Student: The target is Semaphorin-6D-like, from Perciformes.

Target sequence: SKLSQIVVDVSAGPYKDRTVMFLGSDDGRVLKLLTSTHPNDNFGSKLLEDIHVYNPSKCNVQGQEDRRVLALELDKERHALFVAFSSCVIRVPLSRCSQHGACR

Starting binder sequence: SESEYLEEILKILNKIRDADSEDEALDHVVEILIDVLGLDEKKVEKIKKKNPKFFKELLEIFQAALSLSPSEILDVMEIIKKQVKKAIKSLN

The predicted pose of the binder on its target:
Amino acid sequence: SKLSQIVVDVSAGPYKDRTVMFLGSDDGRVLKLLTSTHPNDNFGSKLLEDIHVYNPSKCNVQGQEDRRVLALELDKERHALFVAFSSCVIRVPLSRCSQHGACR
Amino acid sequence: SESEYLEEILKILNKIRDADSEDEALDHVVEILIDVLGLDEKKVEKIKKKNPKFFKELLEIFQAALSLSPSEILDVMEIIKKQVKKAIKSLN
């Protein structure tokens, strides 16, 4: 698969001091990466999620399957990433509180 | 070759990481766009002047790109080239 879209959130996390990168693919996925912000970190990004965003029940309108992510739009007010495909737009929540604990 | 192309990209990405100021880092962003991606120098400089926020977003992408695999870095370079070309078209 090939990455086709990118958007970066430089004020992520509760202290707005994290950088998260979202990478959209031509097979309907979005990779969510936490990038390093510390100059002495030994390593690069950490893969947080591999999100299978393409939804056939919404996006396969004409019987043709086009899973390519065509656009990514970060909406921090709605706490969402909007992912555009040729036939649909899918909303991906940026974060959710755990059912087992308090929001952190 | 592809390996030489990737080497050139990584060299400039490391310059971005090692920059002493945002202005120095942004100069290296321009360096990638012109010298590696082959975009027109006058148009790139015009966008940088007219839309500095766009260039700050590019800087953030390039800084994060250091964490990616070689094939992912190449994909990101193609995405950025297309985004800058689109921004250049909107100047006209």
């Amino acid at each position: 698969s090939k990455l086709s879209q990118i958007v970066v959130d430089v004020s992520a996390g509760p202290y707005k001091d994290r950088t998260v990168m979202f990478l959209g693919s031509d097979d309907g996925r979005v990779l969510k990466l936490l990038t390093s912000t510390h100059p002495n970190d030994n390593f690069g990004s950490k893969l947080l999620e591999d999100i299978h965003v393409y939804n056939p029940s919404k996006c396969n309108v004409q019987g043709q399957e086009d899973r390519r992510v065509l656009a990514l739009e970060l909406d921090k007010e709605r706490h969402a990433l909007f992912v555009a495909f040729s036939s649909c737009v899918i909303r991906v929540p940026l974060s959710r509180c755990s059912q087992h604990g308090a929001c952190r | 070759s592809e390996s030489e192309y990737l080497e050139e990209i990584l060299k400039i990405l490391n310059k971005i990481r090692d920059a002493d100021s945002e202005d120095e880092a942004l100069d290296h962003v321009v360096e990638i766009l012109i010298d590696v991606l082959g975009l027109d120098e006058k148009k790139v400089e015009k966008i940088k002047k007219k839309n500095p926020k766009f260039f700050k977003e590019l800087l953030e992408i390039f800084q994060a790109a250091l964490s990616l695999s070689p094939s992912e870095i190449l994909d990101v370079m193609e995405i950025i080239k297309k985004q800058v070309k689109k921004a250049i078209k909107s100047l006209n």

All structures and binding outcomes here come from predictions, not measurements.

With the starting binder as the reference, what do I61→F, E72→Q and Q83→A do?

Tutor: Predicted affinity decreases sharply. In the reference, binder I61 rests against target I6 and V8, binder E72 meets target L3, and binder Q83 grazes target I6. The mutant cannot be placed reliably. An aromatic ring may crowd that nonpolar strand surface, but no edit is tested alone.

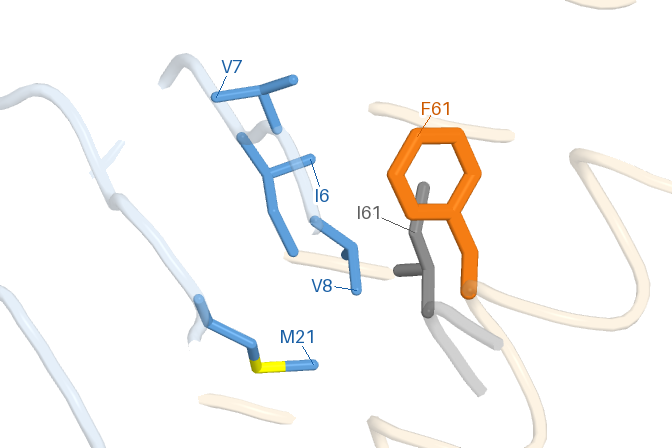
Binder edit I61→F is shown near target I6, V7, V8 and M21, with the old side chain gray, the new one orange and target residues blue. In every panel, a dashed line is a polar contact in that particular model; the text goes by what most predictions agree on, which may be fewer bonds.

Student: What about I61→N with S67→E?

Tutor: This mutant underperforms badly in silico, and its position is uncertain. Asparagine may suit target I6 and V8 poorly. Binder S67 lies against target G44 and S45 and hydrogen-bonds to the latter's backbone, a close approach that a longer, charged glutamate might disrupt.

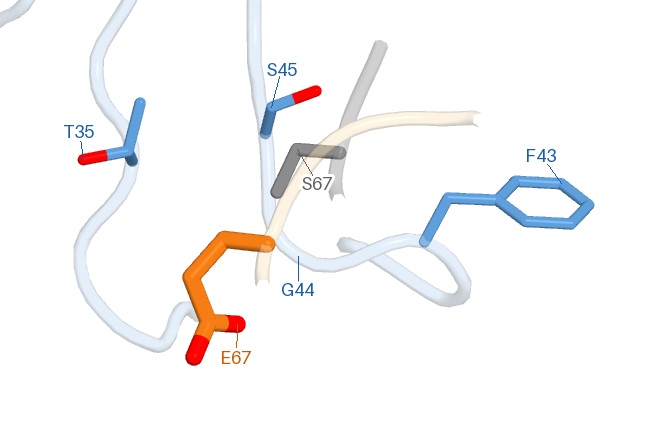
Binder edit S67→E is shown beside target T35, F43, G44 and S45.

Student: How do A64→P, E72→G and D75→N fare?

Tutor: Predicted affinity decreases greatly, with no dependable binding geometry. Binder A64 normally touches target M21 and T35. Binder E72 contacts target L3, while binder D75 meets target K2 and hydrogen-bonds to the target's L3 backbone. Proline and glycine could destabilize the two helices presenting these contacts.

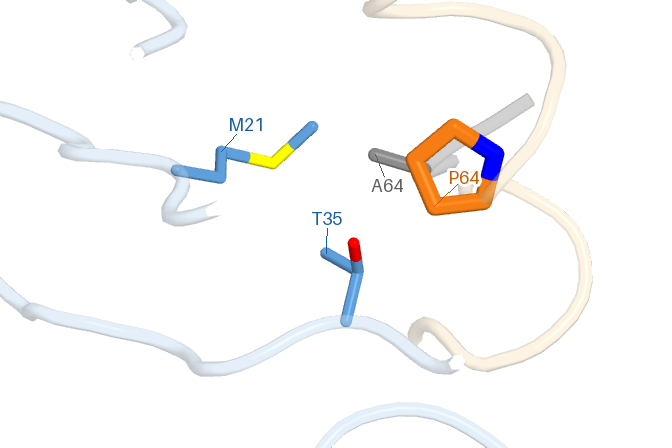
Binder edit A64→P is overlaid on the reference pose near target M21 and T35.

Student: And E8→K with D35→N?

Tutor: Predicted affinity is essentially unchanged. These positions, in binder helices 1 and 2, make no lasting target contact before or after, which probably explains why their charges matter little. The edits are not kept.

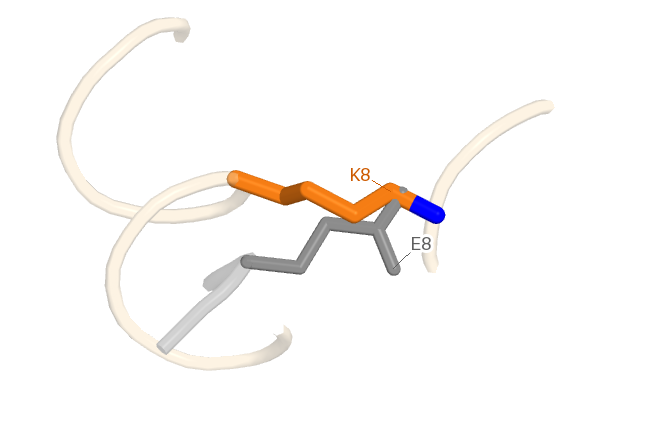
Binder edit E8→K is shown with no target residue close enough to draw.

Student: What happens with E60→Q, A64→Q and I79→Y?

Tutor: The mutant underperforms in silico. In the reference, binder E60 touches target V10, binder A64 faces target M21 and T35, and binder I79 lies along target S4, Q5 and I6. A polar amide at 64 or a broad ring at 79 might fit poorly, but the new contacts are unresolved.

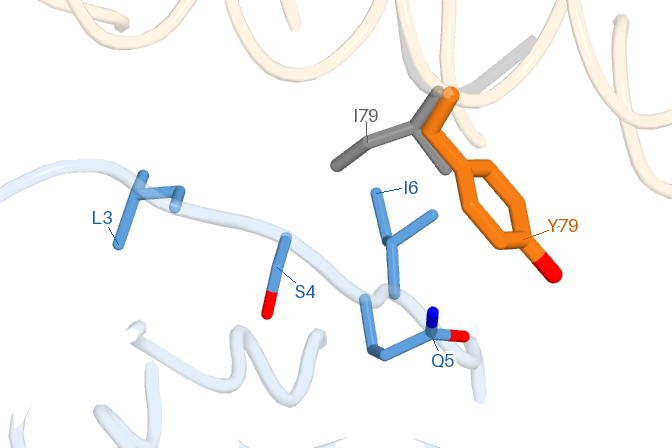
Binder edit I79→Y is overlaid on the reference pose along target L3 through I6.

Student: Suppose the edits are A64→V and A65→L?

Tutor: Predicted affinity decreases, and no trustworthy arrangement emerges. Binder A65 has no regular target contact to begin with. At 64, valine branches close to the backbone, which may strain helix 4 or sit awkwardly against target M21 and T35.

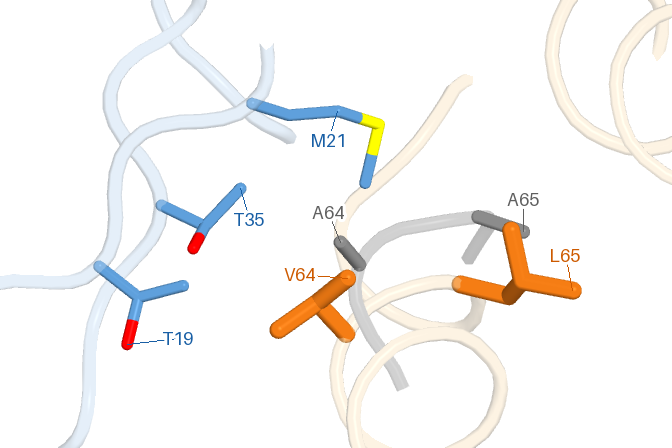
Binder edits A64→V and A65→L appear with target T19, M21 and T35.

Student: What comes of S67→V and E72→R?

Tutor: This pair underperforms in silico, leaving the binding mode unclear. Valine lacks the hydroxyl that binder S67 can offer the backbone of target S45, and arginine reverses the charge beside target L3. Either could contribute.

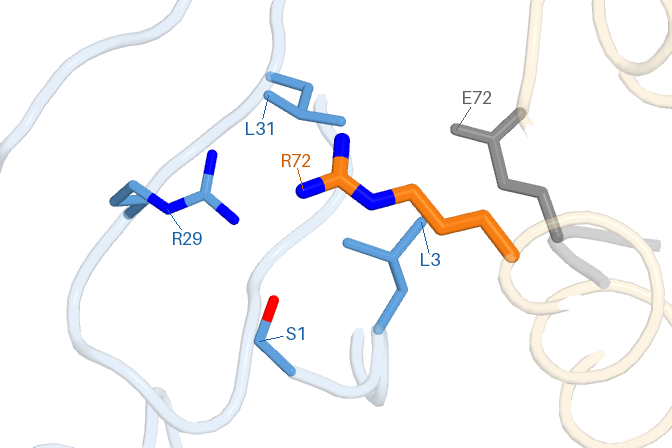
Binder edit E72→R is shown near target S1, L3, R29 and L31.

Student: How about E60→P and I79→R?

Tutor: Predicted affinity decreases steeply, and the mutant has no credible placement. Proline may distort helix 4 where it meets target V10, while arginine puts a long, charged chain where isoleucine covers target S4 through I6.

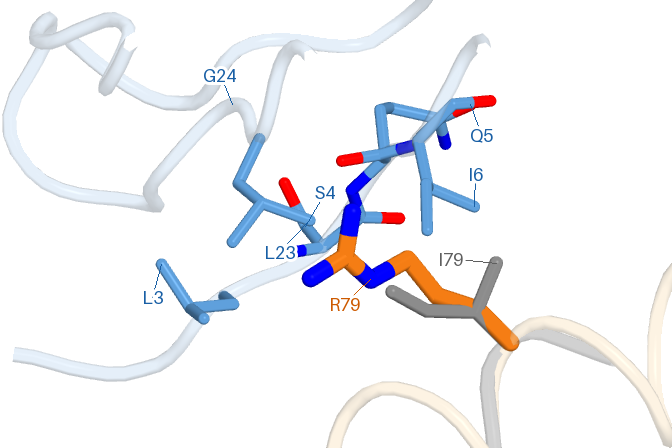
Binder edit I79→R is overlaid on the reference pose near target L3 through I6, L23 and G24.

Student: What do L68→F and D75→T give?

Tutor: They underperform in silico. Binder L68, in a loop, touches target M21, and binder D75 engages target K2 and the target's L3 backbone. A bulkier ring or the missing carboxylate might disturb these contacts, though the mutant's geometry is too uncertain to tell.

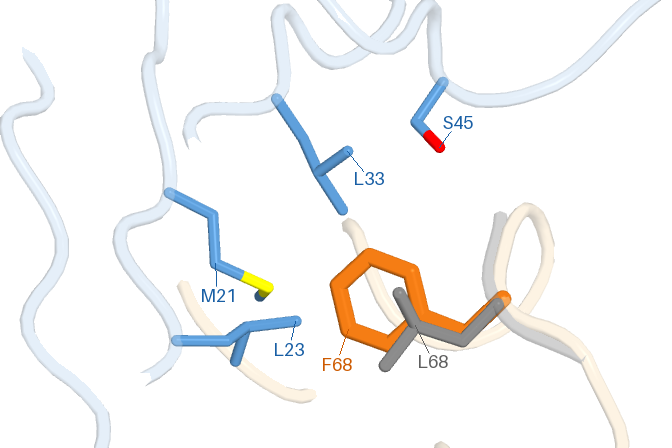
Binder edit L68→F is overlaid on the reference pose near target M21, L23, L33 and S45.

Student: And A64→M with K82→R?

Tutor: Predicted affinity increases greatly, making this the new reference. Where alanine reaches only target M21 and T35, binder M64 also reaches target T19, L33, L34 and S45. Its flexible, nonpolar chain plausibly fills space across these strands. Binder R82 hydrogen-bonds to the backbone of target S4, whereas lysine has no stable partner.

The binder also shifts, bringing its E57 against target V8 and its E60 into contact and a hydrogen bond with target T19. This comparison cannot divide the credit between the edits.

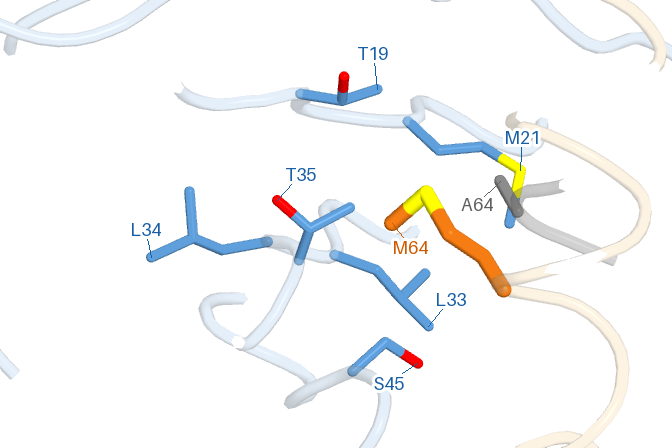
Binder edit A64→M is shown among target T19, M21, L33, L34, T35 and S45.

Student: From that reference, what do S67→H and I79→M do?

Tutor: The mutant underperforms severely in silico and cannot be positioned with confidence. Binder S67 hydrogen-bonds to target S45, including its backbone, and binder I79 spans target L3 through I6. Histidine may be too bulky, or methionine may follow that stretch less snugly.

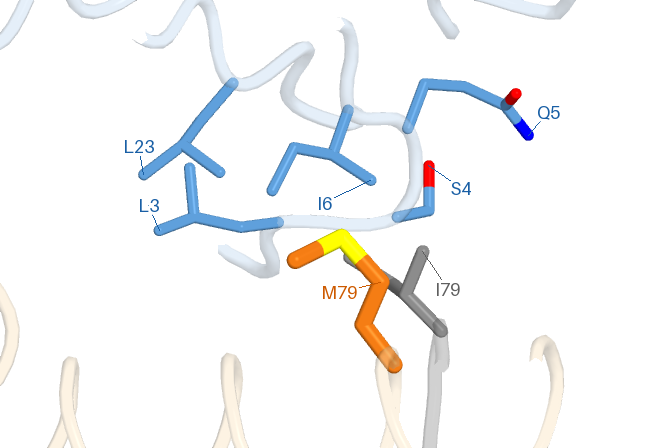
Binder edit I79→M appears beside target L3 through I6 and L23.

Student: What about E57→D and E78→K?

Tutor: There is a large decrease in predicted affinity, without a reliable complex. Aspartate shortens the side chain that reaches target V8. Binder E78 forms a salt bridge with target K2, so lysine there could turn attraction into repulsion.

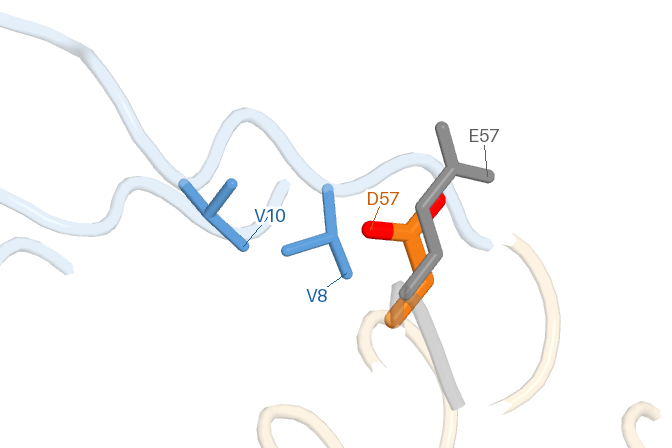
Binder edit E57→D is shown near target V8 and V10.

Student: How do E60→M, I61→T and Q63→K compare?

Tutor: They outperform the reference in silico, and all three are carried forward. Binder M60 gives up glutamate's hydrogen bond to target T19 but still touches it, and adds target V10 and F43. Binder K63 also leans on target F43, where glutamine has no persistent contact. Binder T61 retains target I6 and M21 but loses V8. Covering the target's nonpolar loop residues may explain the gain.

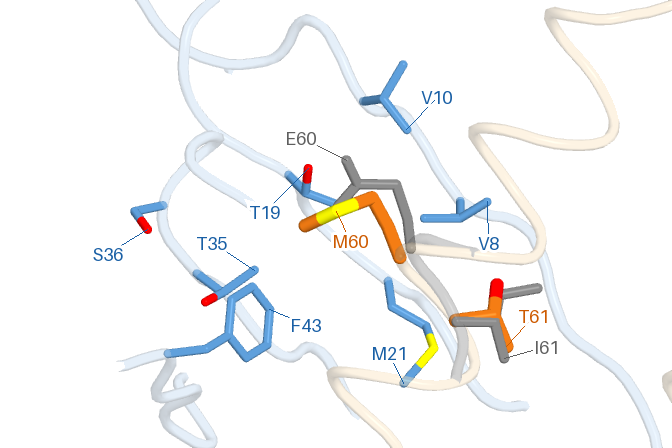
Binder edits E60→M and I61→T appear with target residues including V8, V10, T19, M21 and F43.

Student: What follows from D20→N and R82→E?

Tutor: Predicted affinity holds about level, so the reference stays. Binder loop position 20 has no consistent partner either way. Binder E82 loses arginine's hydrogen bond to the backbone of target S4, suggesting that this bond is dispensable here.

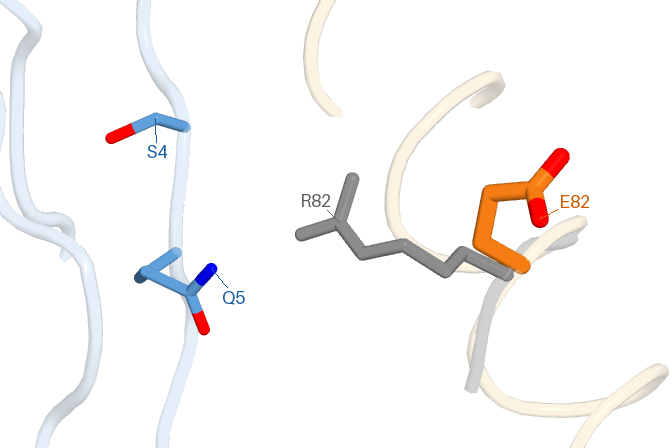
Binder edit R82→E is shown beside target S4 and Q5.

Student: And M60→L with E72→M?

Tutor: Predicted affinity decreases sharply. Binder L60 keeps target V10 and T19 but no longer reaches F43. Binder M72 touches target L3 just as glutamate does, and binder S67 gains contact with target G44. Losing the aromatic neighbor is a plausible cause, although removing the charge at 72 may also matter.

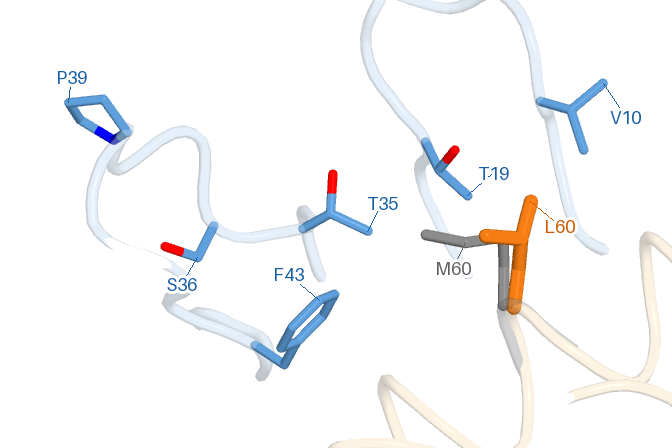
Binder edit M60→L appears with target residues including V10, T19 and F43.

Student: What do T61→I and E78→D change?

Tutor: The mutant roughly ties in silico and is not adopted. Isoleucine regains target V8 alongside I6 and M21, while the shorter aspartate loses the salt bridge to target K2. The effects may cancel, or both may be small.

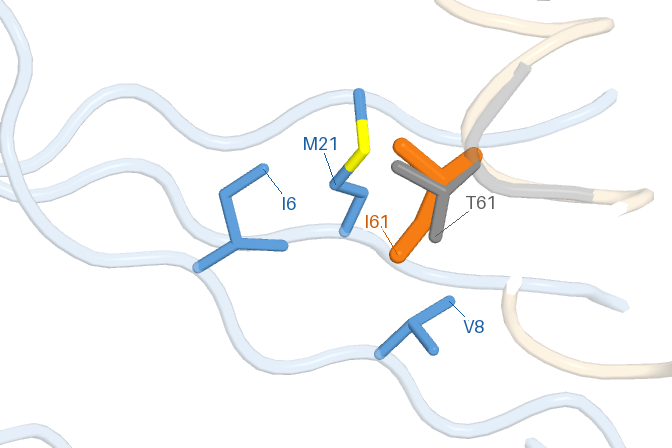
Binder edit T61→I is shown near target I6, V8 and M21.

Student: How about M60→T, L68→Y and D75→I?

Tutor: This combination underperforms heavily in silico, with no settled placement. Threonine may be too short to span target V10, T19 and F43. Tyrosine adds bulk where binder L68 now meets target L23, and isoleucine's side chain cannot replace the hydrogen bond from binder D75 to the target's L3 backbone.

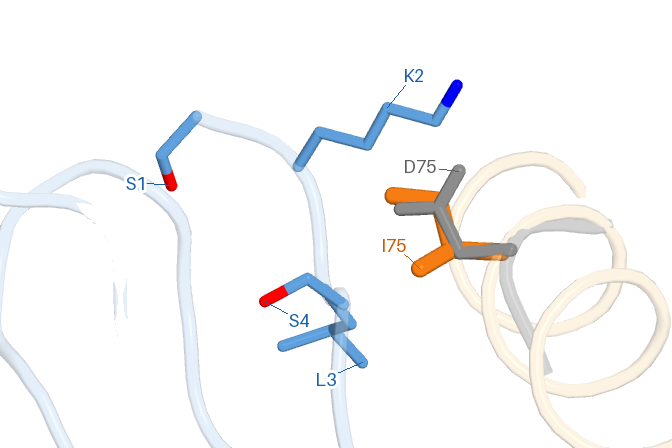
Binder edit D75→I is overlaid on the reference pose beside target S1 through S4.

Student: What happens with M60→H, I79→M and R82→L?

Tutor: Predicted affinity decreases. Binder H60 keeps target V10 and T19, hydrogen-bonding to the latter, but misses F43. Binder M79 still covers target L3 through I6, and binder L82 loses the bond to target S4.

Elsewhere, binder L68 and V76 gain target L33 and L23, respectively. However, binder T61 loses target I6, and target S45 loses its contact with binder M64 and a hydrogen bond with binder S67. The cost may be spread over several of these changes.

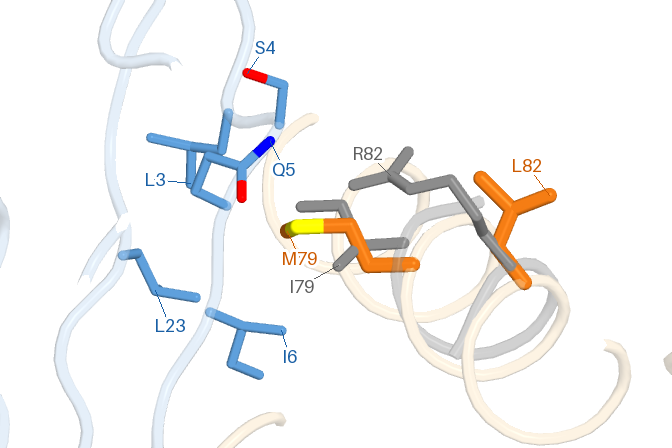
Binder edits I79→M and R82→L appear with target L3 through I6 and L23.

Student: And D20→L with K56→E?

Tutor: Predicted affinity stays about the same, and neither edit is kept. Binder position 20 still has no steady partner. Binder E56 rests against target V10, which lysine only brushes, but the closer contact brings no evident benefit.

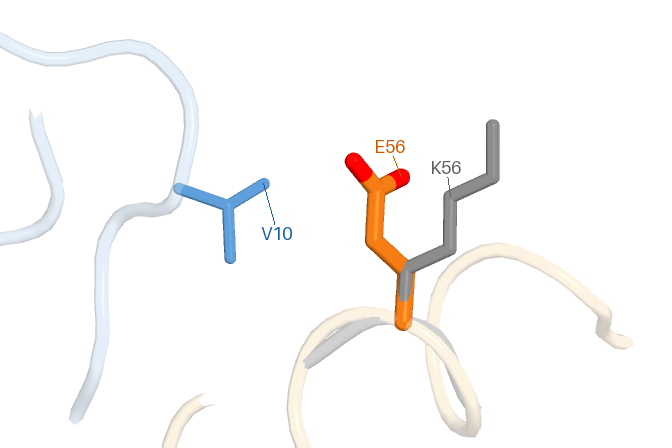
Binder edit K56→E is shown beside target V10.

Student: Which design is best overall?

Tutor: The one carrying E60→M, I61→T, Q63→K, A64→M and K82→R. It far outperforms the start in silico, and its interface is confidently predicted.

Final sequence: SESEYLEEILKILNKIRDADSEDEALDHVVEILIDVLGLDEKKVEKIKKKNPKFFKELLMTFKMALSLSPSEILDVMEIIKRQVKKAIKSLN

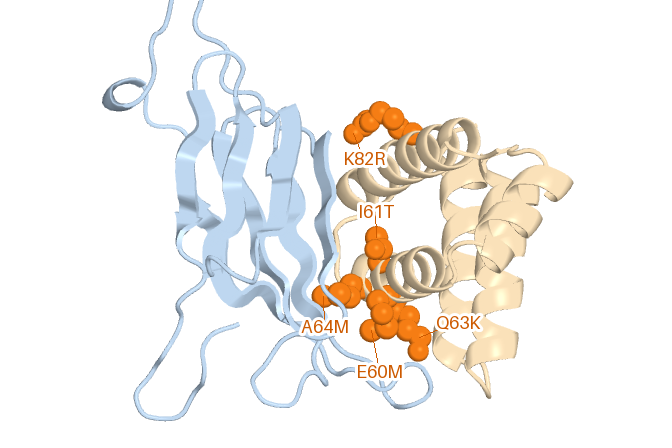
The whole final complex shows the target in pale blue and the binder in pale orange, with side chains that differ from the start as orange spheres.

Student: So what does this target want from a binder?

Tutor: The predictions favor long, flexible, nonpolar side chains at 60 and 64 on binder helix 4. M64 spreads over the target patch around M21, L33 and T35, while M60 spans target V10, T19 and F43. Binder K63 also covers target F43. At binder position 61, threonine or isoleucine appears acceptable, and at 67, a small serine that hydrogen-bonds to target S45 is favored.

Leucine remains the choice at binder loop position 68. On helix 5, the predictions favor branched, nonpolar I79 along target L3 through I6, with acidic E72, D75 and E78 near target K2 and L3. Binder position 82 seems more forgiving.

They disfavor mutants with proline or glycine in the contacting helices, aromatic rings at binder positions 61, 68 or 79, positive charge at 72, 78 or 79, or replacements for M60 that miss target F43. Because the edits come in groups, each of these preferences remains an inference.